# Weighing edits to a minibinder for an ACT domain-containing protein

The target is an ACT domain-containing protein from Bacillota.

Target sequence, possibly a single domain: MIIHQLSVFIENQGGKLAEVLGVLKAHEINIRAMAVADTSDFGILRIIVNEPEKVQHILRGAGFTVKVTPVLTILVTDQPGSLFEQVDRLSAAGVNVEYVYAFAATSAETARVVLKVDNLPLAERLLNSEGRPADPYQDETGTVPNFYW

Starting binder sequence: SERRELDIKMKNGGLRIRVIVEPHPDPKRPDVVLTFYSGDGREPYKDVMSREDADELVEFLRRLAN

Here is the predicted structure of the unmutated complex.
Amino acid sequence: MIIHQLSVFIENQGGKLAEVLGVLKAHEINIRAMAVADTSDFGILRIIVNEPEKVQHILRGAGFTVKVTPVLTILVTDQPGSLFEQVDRLSAAGVNVEYVYAFAATSAETARVVLKVDNLPLAERLLNSEGRPADPYQDETGTVPNFYW
Amino acid sequence: SERRELDIKMKNGGLRIRVIVEPHPDPKRPDVVLTFYSGDGREPYKDVMSREDADELVEFLRRLAN
């Protein structure tokens, strides 16, 4: 499934990350997933939120540089090597995986992950056709974790 | 639009970064391709974005140089 990540560019100055998180807290934004990538020059805060366009507007209003980045989200099982097998299938088809991070999932049997790839339509087709059953959020109990919005 | 290239020398640490902004290879697409080469030898950051997003990101990067 293709979703929209926010990429927030942050100067490597003390307190800038805390400022971003403070703005999100003040607006009661629930962060579904988060990852930080650093260079020696700047950092990138990657977040998954509900209503990314609204949150982008909020963060831009607070003076931050924010880009919307399309990413893939998939469910992986708790079996060893489950994520590796998905990444390997993409690599075998010539799709480069640039980065991966997880949702704050609480399911004992599945985790939702974010994949940034260089060929998003192909990646979605490859993993969707060989992935989980038609509704990857359903489990044998019919329970859907709250973190999927 | 035209290809833009910026060679930014960071004040602190002396690292160089280079940013290339060029039109999308598909002439029907109005967006641009931004490529950022970090001074630490990591793979370049490359992405497609609107001209507005690219301008904002370039401005952010110029601020880092000062």
């Amino acid at each position: 499934m293709i979703i929209h990540q926010l990429s927030v560019f942050i100067e490597n100055q003390g307190g800038k990350l805390a400022e971003v998180l403070g703005v999100l807290k003040a607006h009661e934004i629930n962060i579904r997933a988060m990852a930080v990538a650093d260079t020696s020059d700047f950092g990138i805060l990657r977040i998954i939120v509900n209503e990314p366009e609204k949150v982008q507007h909020i963060l831009r209003g607070a003076g931050f540089t924010v880009k919307v980045t399309p990413v893939l989200t998939i469910l992986v099982t708790d079996q060893p090597g489950s994520l590796f097998e998905q990444v390997d299938r993409l690599s075998a088809a010539g799709v480069n995986v640039e980065y991966v991070y997880a949702f704050a999932a609480t399911s004992a049997e599945t985790a939702r992950v974010v994949l940034k790839v260089d060929n998003l339509p192909l990646a979605e087709r490859l993993l969707n056709s060989e992935g989980r059953p038609a509704d990857p959020y359903q489990d044998e109990t019919g329970t859907v974790p709250n973190f999927y919005w | 639009s035209e290809r833009r290239e910026l060679d930014i020398k960071m004040k602190n640490g002396g690292l160089r970064i280079r940013v290339i902004v060029e039109p999308h290879p598909d002439p029907k697409r109005p967006d641009v391709v931004l490529t950022f080469y970090s001074g630490d030898g990591r793979e370049p950051y490359k992405d497609v974005m609107s001209r507005e997003d690219a301008d904002e990101l370039v401005e952010f990067l110029r601020r880092l140089a000062n």

Every structure and binding effect here is computed, not measured.

## 1. L15→N

Q: Binder L15, on strand 2, has no stable contact with the target. What does L15→N do?

A: The edit is predicted to be tolerated, with essentially no change. N15 finds no lasting partner either, and the starting binder remains the parent sequence, the base for further edits.

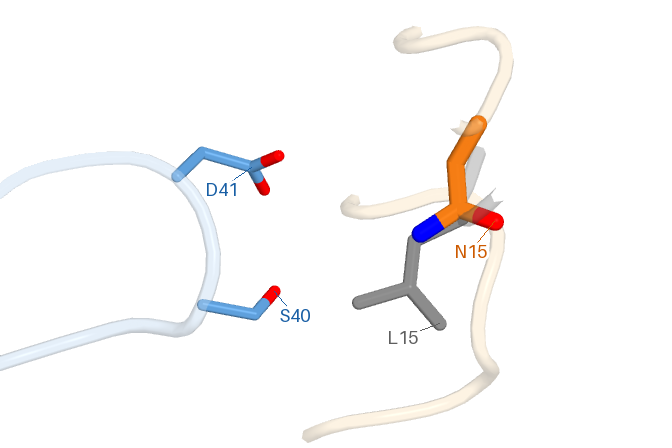
L15→N, with the old side chain gray, the new one orange and target S40 and D41 blue. The close-ups each come from a single predicted structure, whose polar contacts are dashed; the text follows the consensus of the predictions, so the two can differ.

## 2. D47→M, F60→Y

Q: On binder strand 4, D47 forms a salt bridge with target K67. On the binder's helix, F60 rests against target F9, I10, E11 and F42. How do D47→M and F60→Y fare together?

A: Computed binding goes down, and the mutant cannot be placed reliably. The lost charge or the added hydroxyl could be responsible.

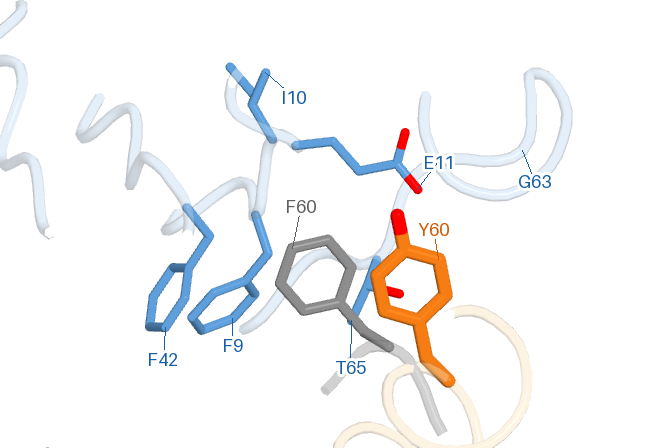
F60→Y beside target F9, I10, E11 and F42.

## 3. L15→F, M49→R

Q: Binder L15 lacks a steady partner, while M49, on strand 4, lies against target K67. What follows from L15→F with M49→R?

A: The mutant underperforms in silico. Its position is uncertain; arginine might repel target K67, but the bulkier residue at 15 may also matter.

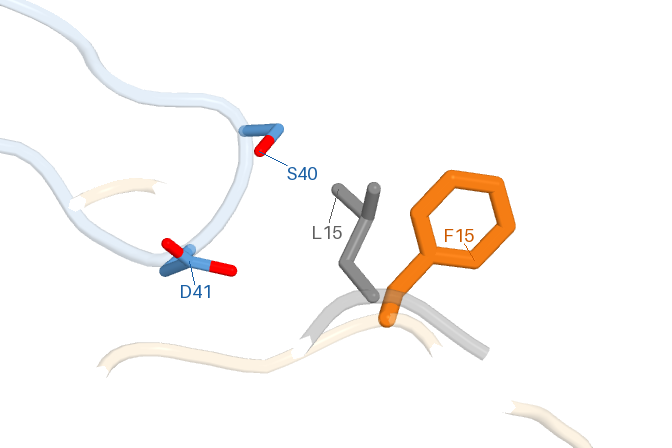
L15→F overlaid on the parent's pose, near target S40 and D41.

## 4. D47→H, L57→A

Q: Binder D47 pairs with target K67, and the helix residue L57 touches target F9. What about D47→H with L57→A?

A: Predicted affinity is lower, and no dependable arrangement emerges. Histidine gives up the negative charge and alanine offers less hydrophobic surface, so either may contribute.

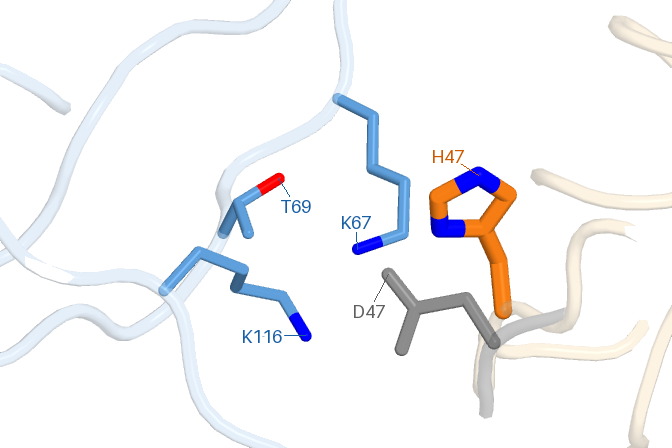
D47→H overlaid on the parent's pose, near target K67, T69 and K116.

## 5. D47→M, D53→R, F60→Y

Q: Binder D47 pairs with target K67, the helix residue D53 pairs with target R60, and binder F60 covers target F9 and F42. What do D47→M, D53→R and F60→Y do?

A: Computed binding goes down. The geometry is unresolved, though removing the acidic half of both salt bridges is a plausible cost.

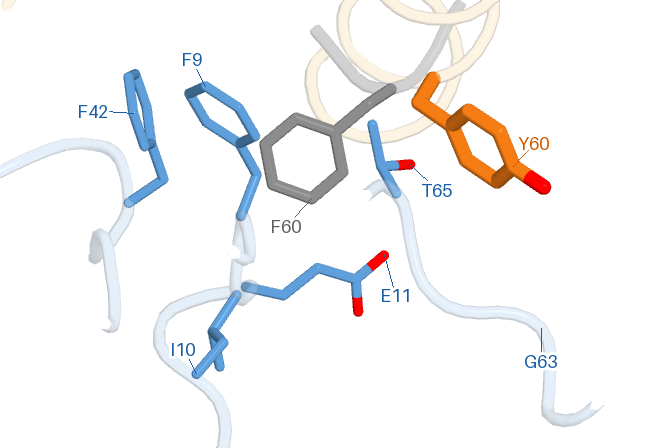
F60→Y overlaid on the parent's pose, near target F9, I10, E11 and F42.

## 6. D53→P, F60→D

Q: Binder D53 bridges to target R60, and binder F60 meets the patch around target F9. How does the helix take D53→P with F60→D?

A: This mutant underperforms in silico, with no trustworthy placement. Proline may distort the helix, and aspartate probably suits aromatic neighbours poorly. The parent sequence is still the starting one.

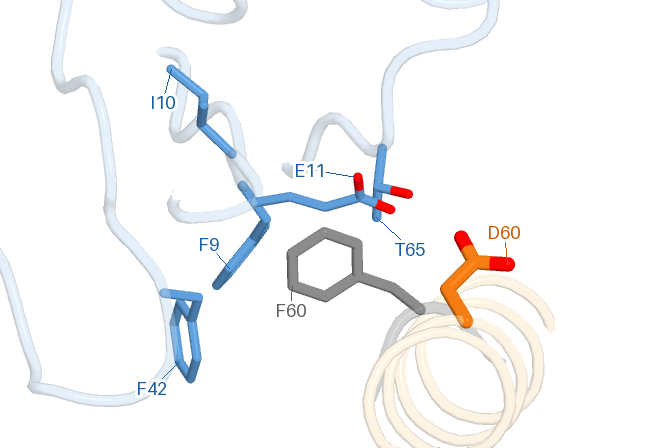
F60→D overlaid on the parent's pose, near target F9, I10, E11 and F42.

## 7. G13→T, L15→N, P44→L

Q: Binder G13 in a loop, L15 on strand 2 and P44 on strand 4 all lack steady target contacts. What comes of G13→T, L15→N and P44→L?

A: Predicted affinity is far higher, and this becomes the parent sequence. T13 and N15 both hydrogen-bond to target D41, and L44 touches target T39. Binder M10 and I17 also reach target D41, while target F42 gains binder I17 and loses binder L64.

Small polar side chains plausibly suit the target's acidic loop. Yet L15→N alone made no real difference, so no single edit can take the credit.

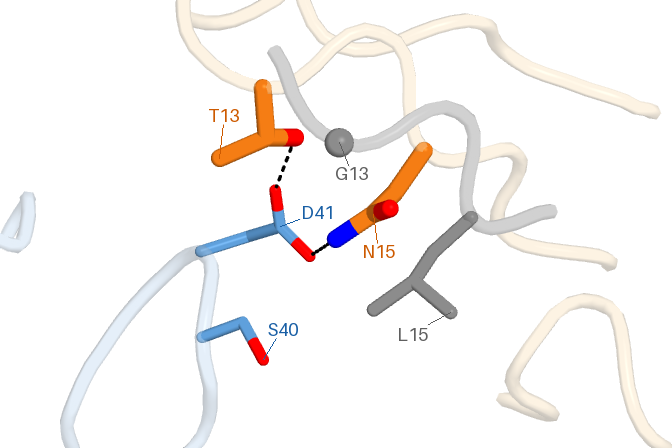
L15→N and G13→T beside target S40 and D41.

## 8. E56→D

Q: On the binder's helix, E56 forms a salt bridge with target R60 and touches target T65. What happens when E56→D shortens it?

A: Computed binding goes up, and the edit is kept. D56 hardly reaches either partner, so the contacts do not explain the gain.

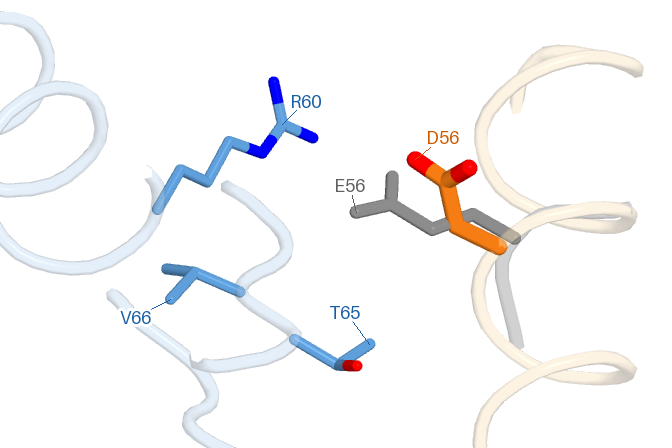
E56→D beside target R60, T65 and V66.

## 9. I17→M, F60→E

Q: Binder I17, on strand 2, touches target D41 and F42, while binder F60 sits against target F9, I10, F42 and T65. How do I17→M and F60→E fare?

A: The pair is predicted to be severely damaging, and the complex is left ill-defined. A charge facing the hydrophobic patch is a likely cause, though methionine may contribute.

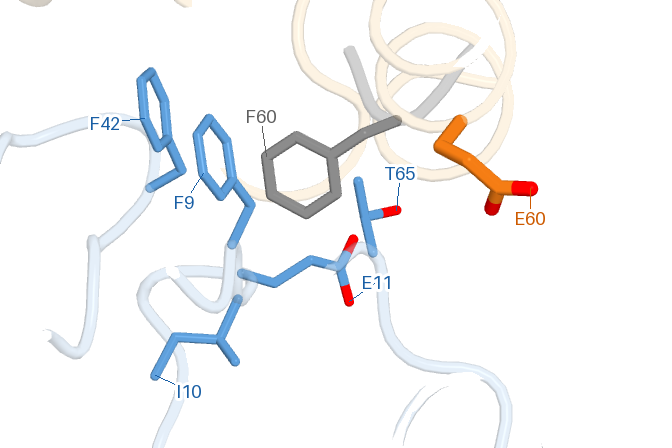
F60→E beside target F9, I10, F42 and T65.

## 10. M49→L

Q: Binder M49 lies along target K67. Does the conservative edit M49→L matter?

A: Predicted affinity is lower. L49 only grazes target K67, which now pairs with binder D53. Binder D47 trades its salt bridges to target K67 and K116 for a hydrogen bond to target T69. Methionine's longer reach may help keep this network arranged.

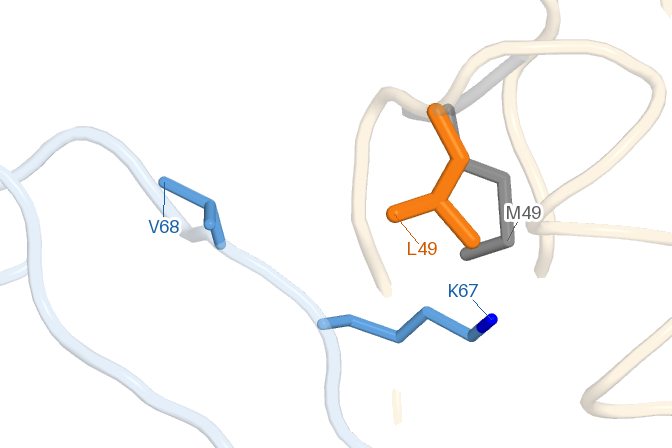
M49→L beside target K67 and V68.

## 11. F60→Y

Q: Binder F60 contacts target F9, I10, F42 and T65. What does F60→Y, which adds only a hydroxyl, do by itself?

A: Computed binding goes down sharply. Y60 keeps target F9 and T65 and hydrogen-bonds to the backbone of target I10 and E11, but leaves target F42. Binder D47 also shifts toward target T69, losing its bridge to target K116. The new hydrogen bonds apparently cannot repay the lost contacts.

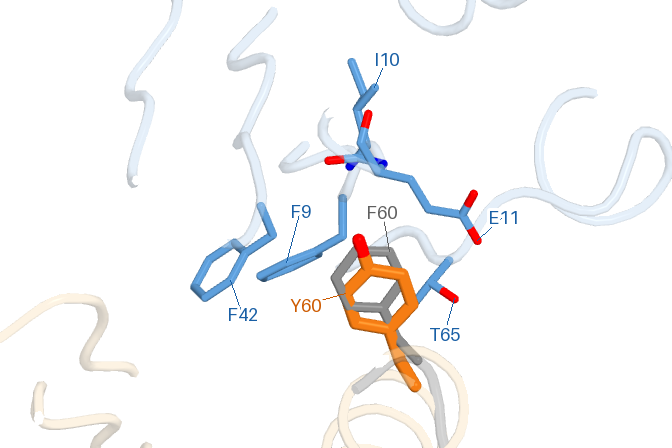
F60→Y beside target F9, I10, E11, F42 and T65.

## 12. F60→N

Q: The same binder ring spans target F9, I10, F42 and T65. What if F60→N puts a small, neutral amide there?

A: Predicted affinity is much lower, with no reliable docking. Together with the tyrosine result, this suggests that the site favors a large, fully nonpolar side chain.

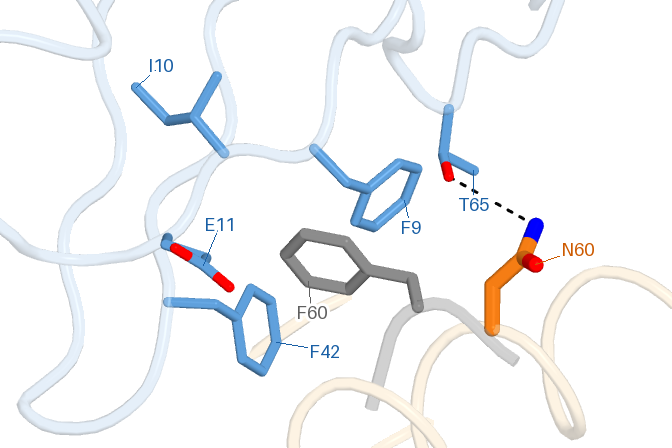
F60→N beside target F9, I10, F42 and T65.

## 13. F36→I, Y45→V

Q: Binder F36, on strand 3, meets target F42, and Y45, on strand 4, meets target F9 and I44. What do F36→I and Y45→V bring?

A: The mutant underperforms badly in silico. Both smaller side chains scarcely reach their partners. Binder I17 and L57 lose target F42 and T65 respectively, and binder V48 loses its backbone hydrogen bond to target K67. One or both rings probably fill space that the branched replacements cannot.

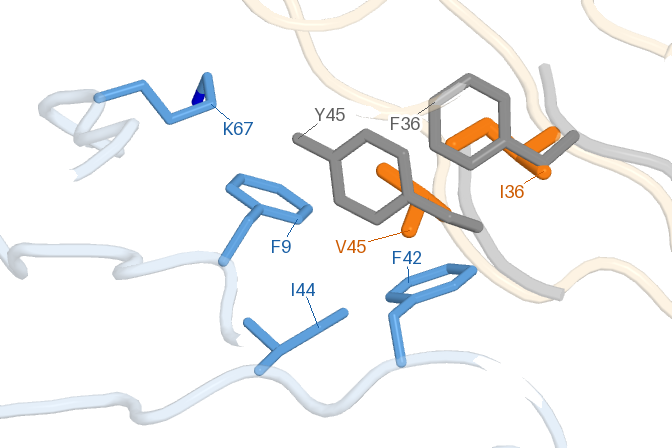
Y45→V and F36→I beside target F9, F42, I44 and K67.

## 14. R42→T, D47→E

Q: Binder R42, in a loop, has no regular partner, whereas D47 bridges to target K67 and K116. How about R42→T with D47→E?

A: Computed binding goes down. T42 stays unengaged, and E47 keeps target K67 but exchanges target K116 for a hydrogen bond to target T69. Binder V48's backbone bond also goes. The longer acid may fit less well, though its effect is not isolated.

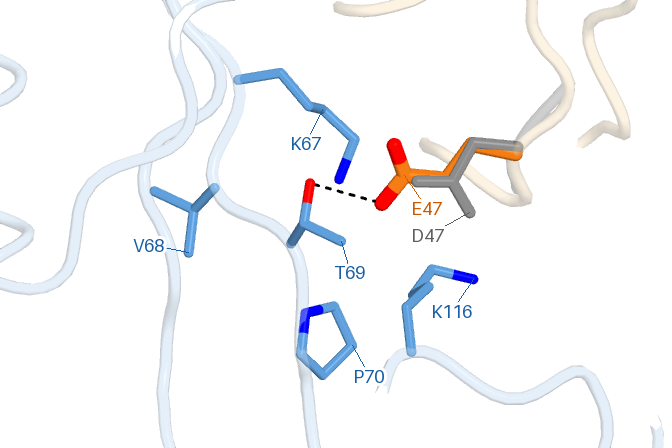
D47→E beside target K67, T69 and K116.

## 15. N15→R

Q: Binder N15 hydrogen-bonds to target D41. What happens when N15→R brings a positive charge near that acid?

A: The edit is predicted to be damaging. R15 bonds to target S40 instead and forms no salt bridge, perhaps because it is too long for the spot.

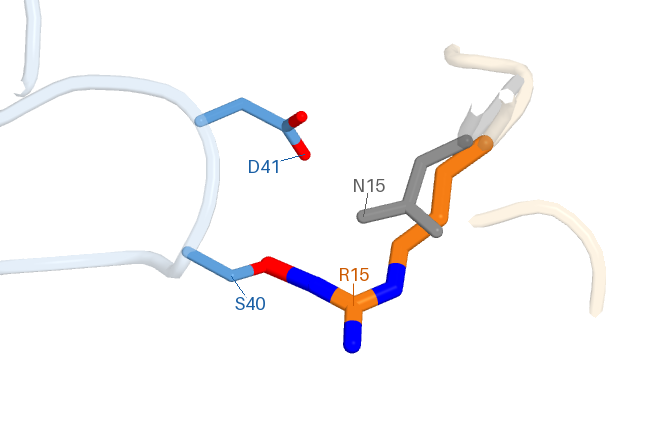
N15→R beside target S40 and D41.

## 16. I8→L, L57→I

Q: Binder I8, on strand 1, makes no persistent target contact, while L57 touches target F9 and T65. What do the isomer swaps I8→L and L57→I do?

A: The mutant outperforms the parent sequence in silico and replaces it. L8 remains out of contact, I57 touches target F9 and K67, and binder R63 loses a hydrogen bond to target T65. The branching at 57 may fit better, or L8 may act through the binder's fold.

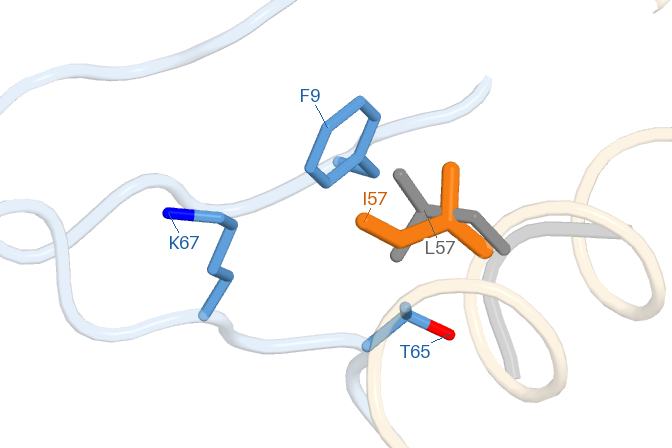
L57→I beside target F9, T65 and K67.

## 17. I17→L, M49→L, D56→E

Q: Binder I17 touches target D41 and F42, M49 touches target K67, and D56 just brushes target R60 and T65. What follows from I17→L, M49→L and D56→E?

A: Predicted affinity is far lower. L17 keeps only target F42, L49 still meets target K67, and E56 regains the bridge to target R60. Among other shifts, binder T13 replaces N15 in packing against target D41. L49 and E56 each trailed in single-edit comparisons, so the costs may add up.

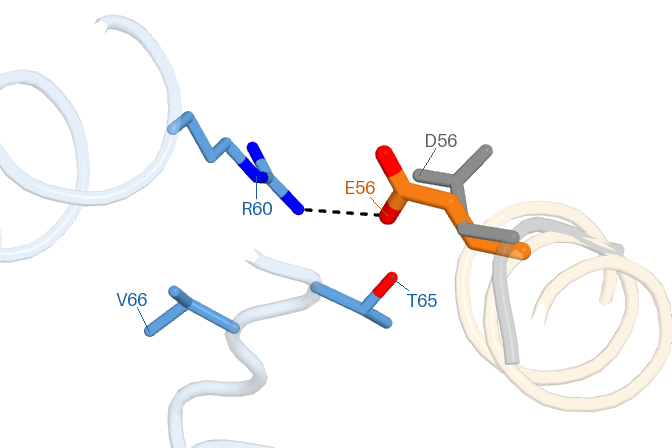
D56→E beside target R60, T65 and V66.

## 18. M10→K

Q: Binder M10, on strand 1, leans on target D41. What does M10→K do?

A: Computed binding goes down steeply. Yet K10 forms a salt bridge with target D41 and a hydrogen bond to its backbone, while binder L44 and L64 gain target T39 and F42 respectively. These contacts do not explain the drop; stripping water from lysine may cost more than the pairing returns.

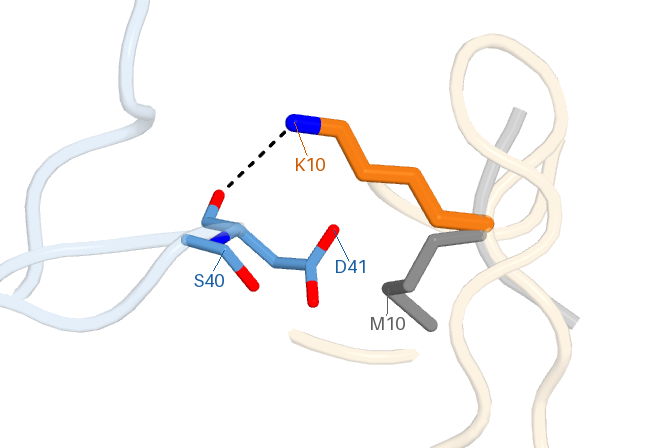
M10→K beside target S40 and D41.

## What the predictions favor

The best design carries I8→L, G13→T, L15→N, P44→L, E56→D and L57→I, and its predicted affinity is far higher than the starting binder's.

Final sequence: SERRELDLKMKNTGNRIRVIVEPHPDPKRPDVVLTFYSGDGRELYKDVMSREDADDIVEFLRRLAN

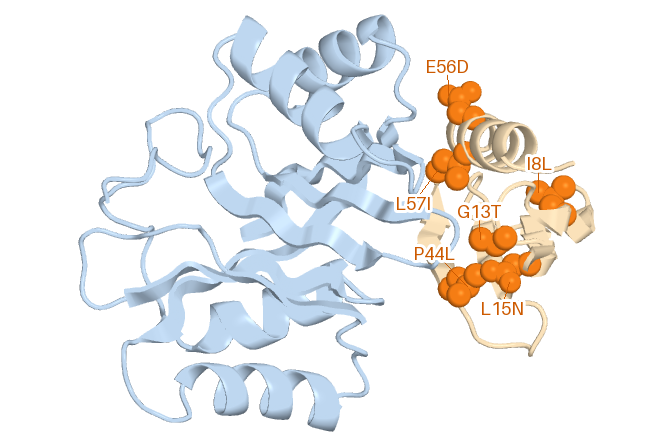
The final complex, with the target pale blue, the binder pale orange and side chains that differ from the start as orange spheres.

The predictions favor hydrophobic cover over target F9 and F42. Phenylalanine at binder position 60 is the clearest preference, supported by the rings of binder F36 and Y45 and by aliphatic I17, I57 and L61.

Around target D41, they favor neutral binder residues: methionine at 10 and small hydrogen-bonding groups at 13 and 15. Facing the target's basic residues, they favor binder D47 for target K67 and K116, binder M49 alongside target K67, and binder D53 for target R60. At binder position 56, aspartate is preferred to glutamate.

They argue against polar groups at binder position 60, lysine at 10, arginine at 15, leucine at 49, and shrinking 36 and 45 together. An extra salt bridge or hydrogen bond does not by itself mean higher predicted affinity.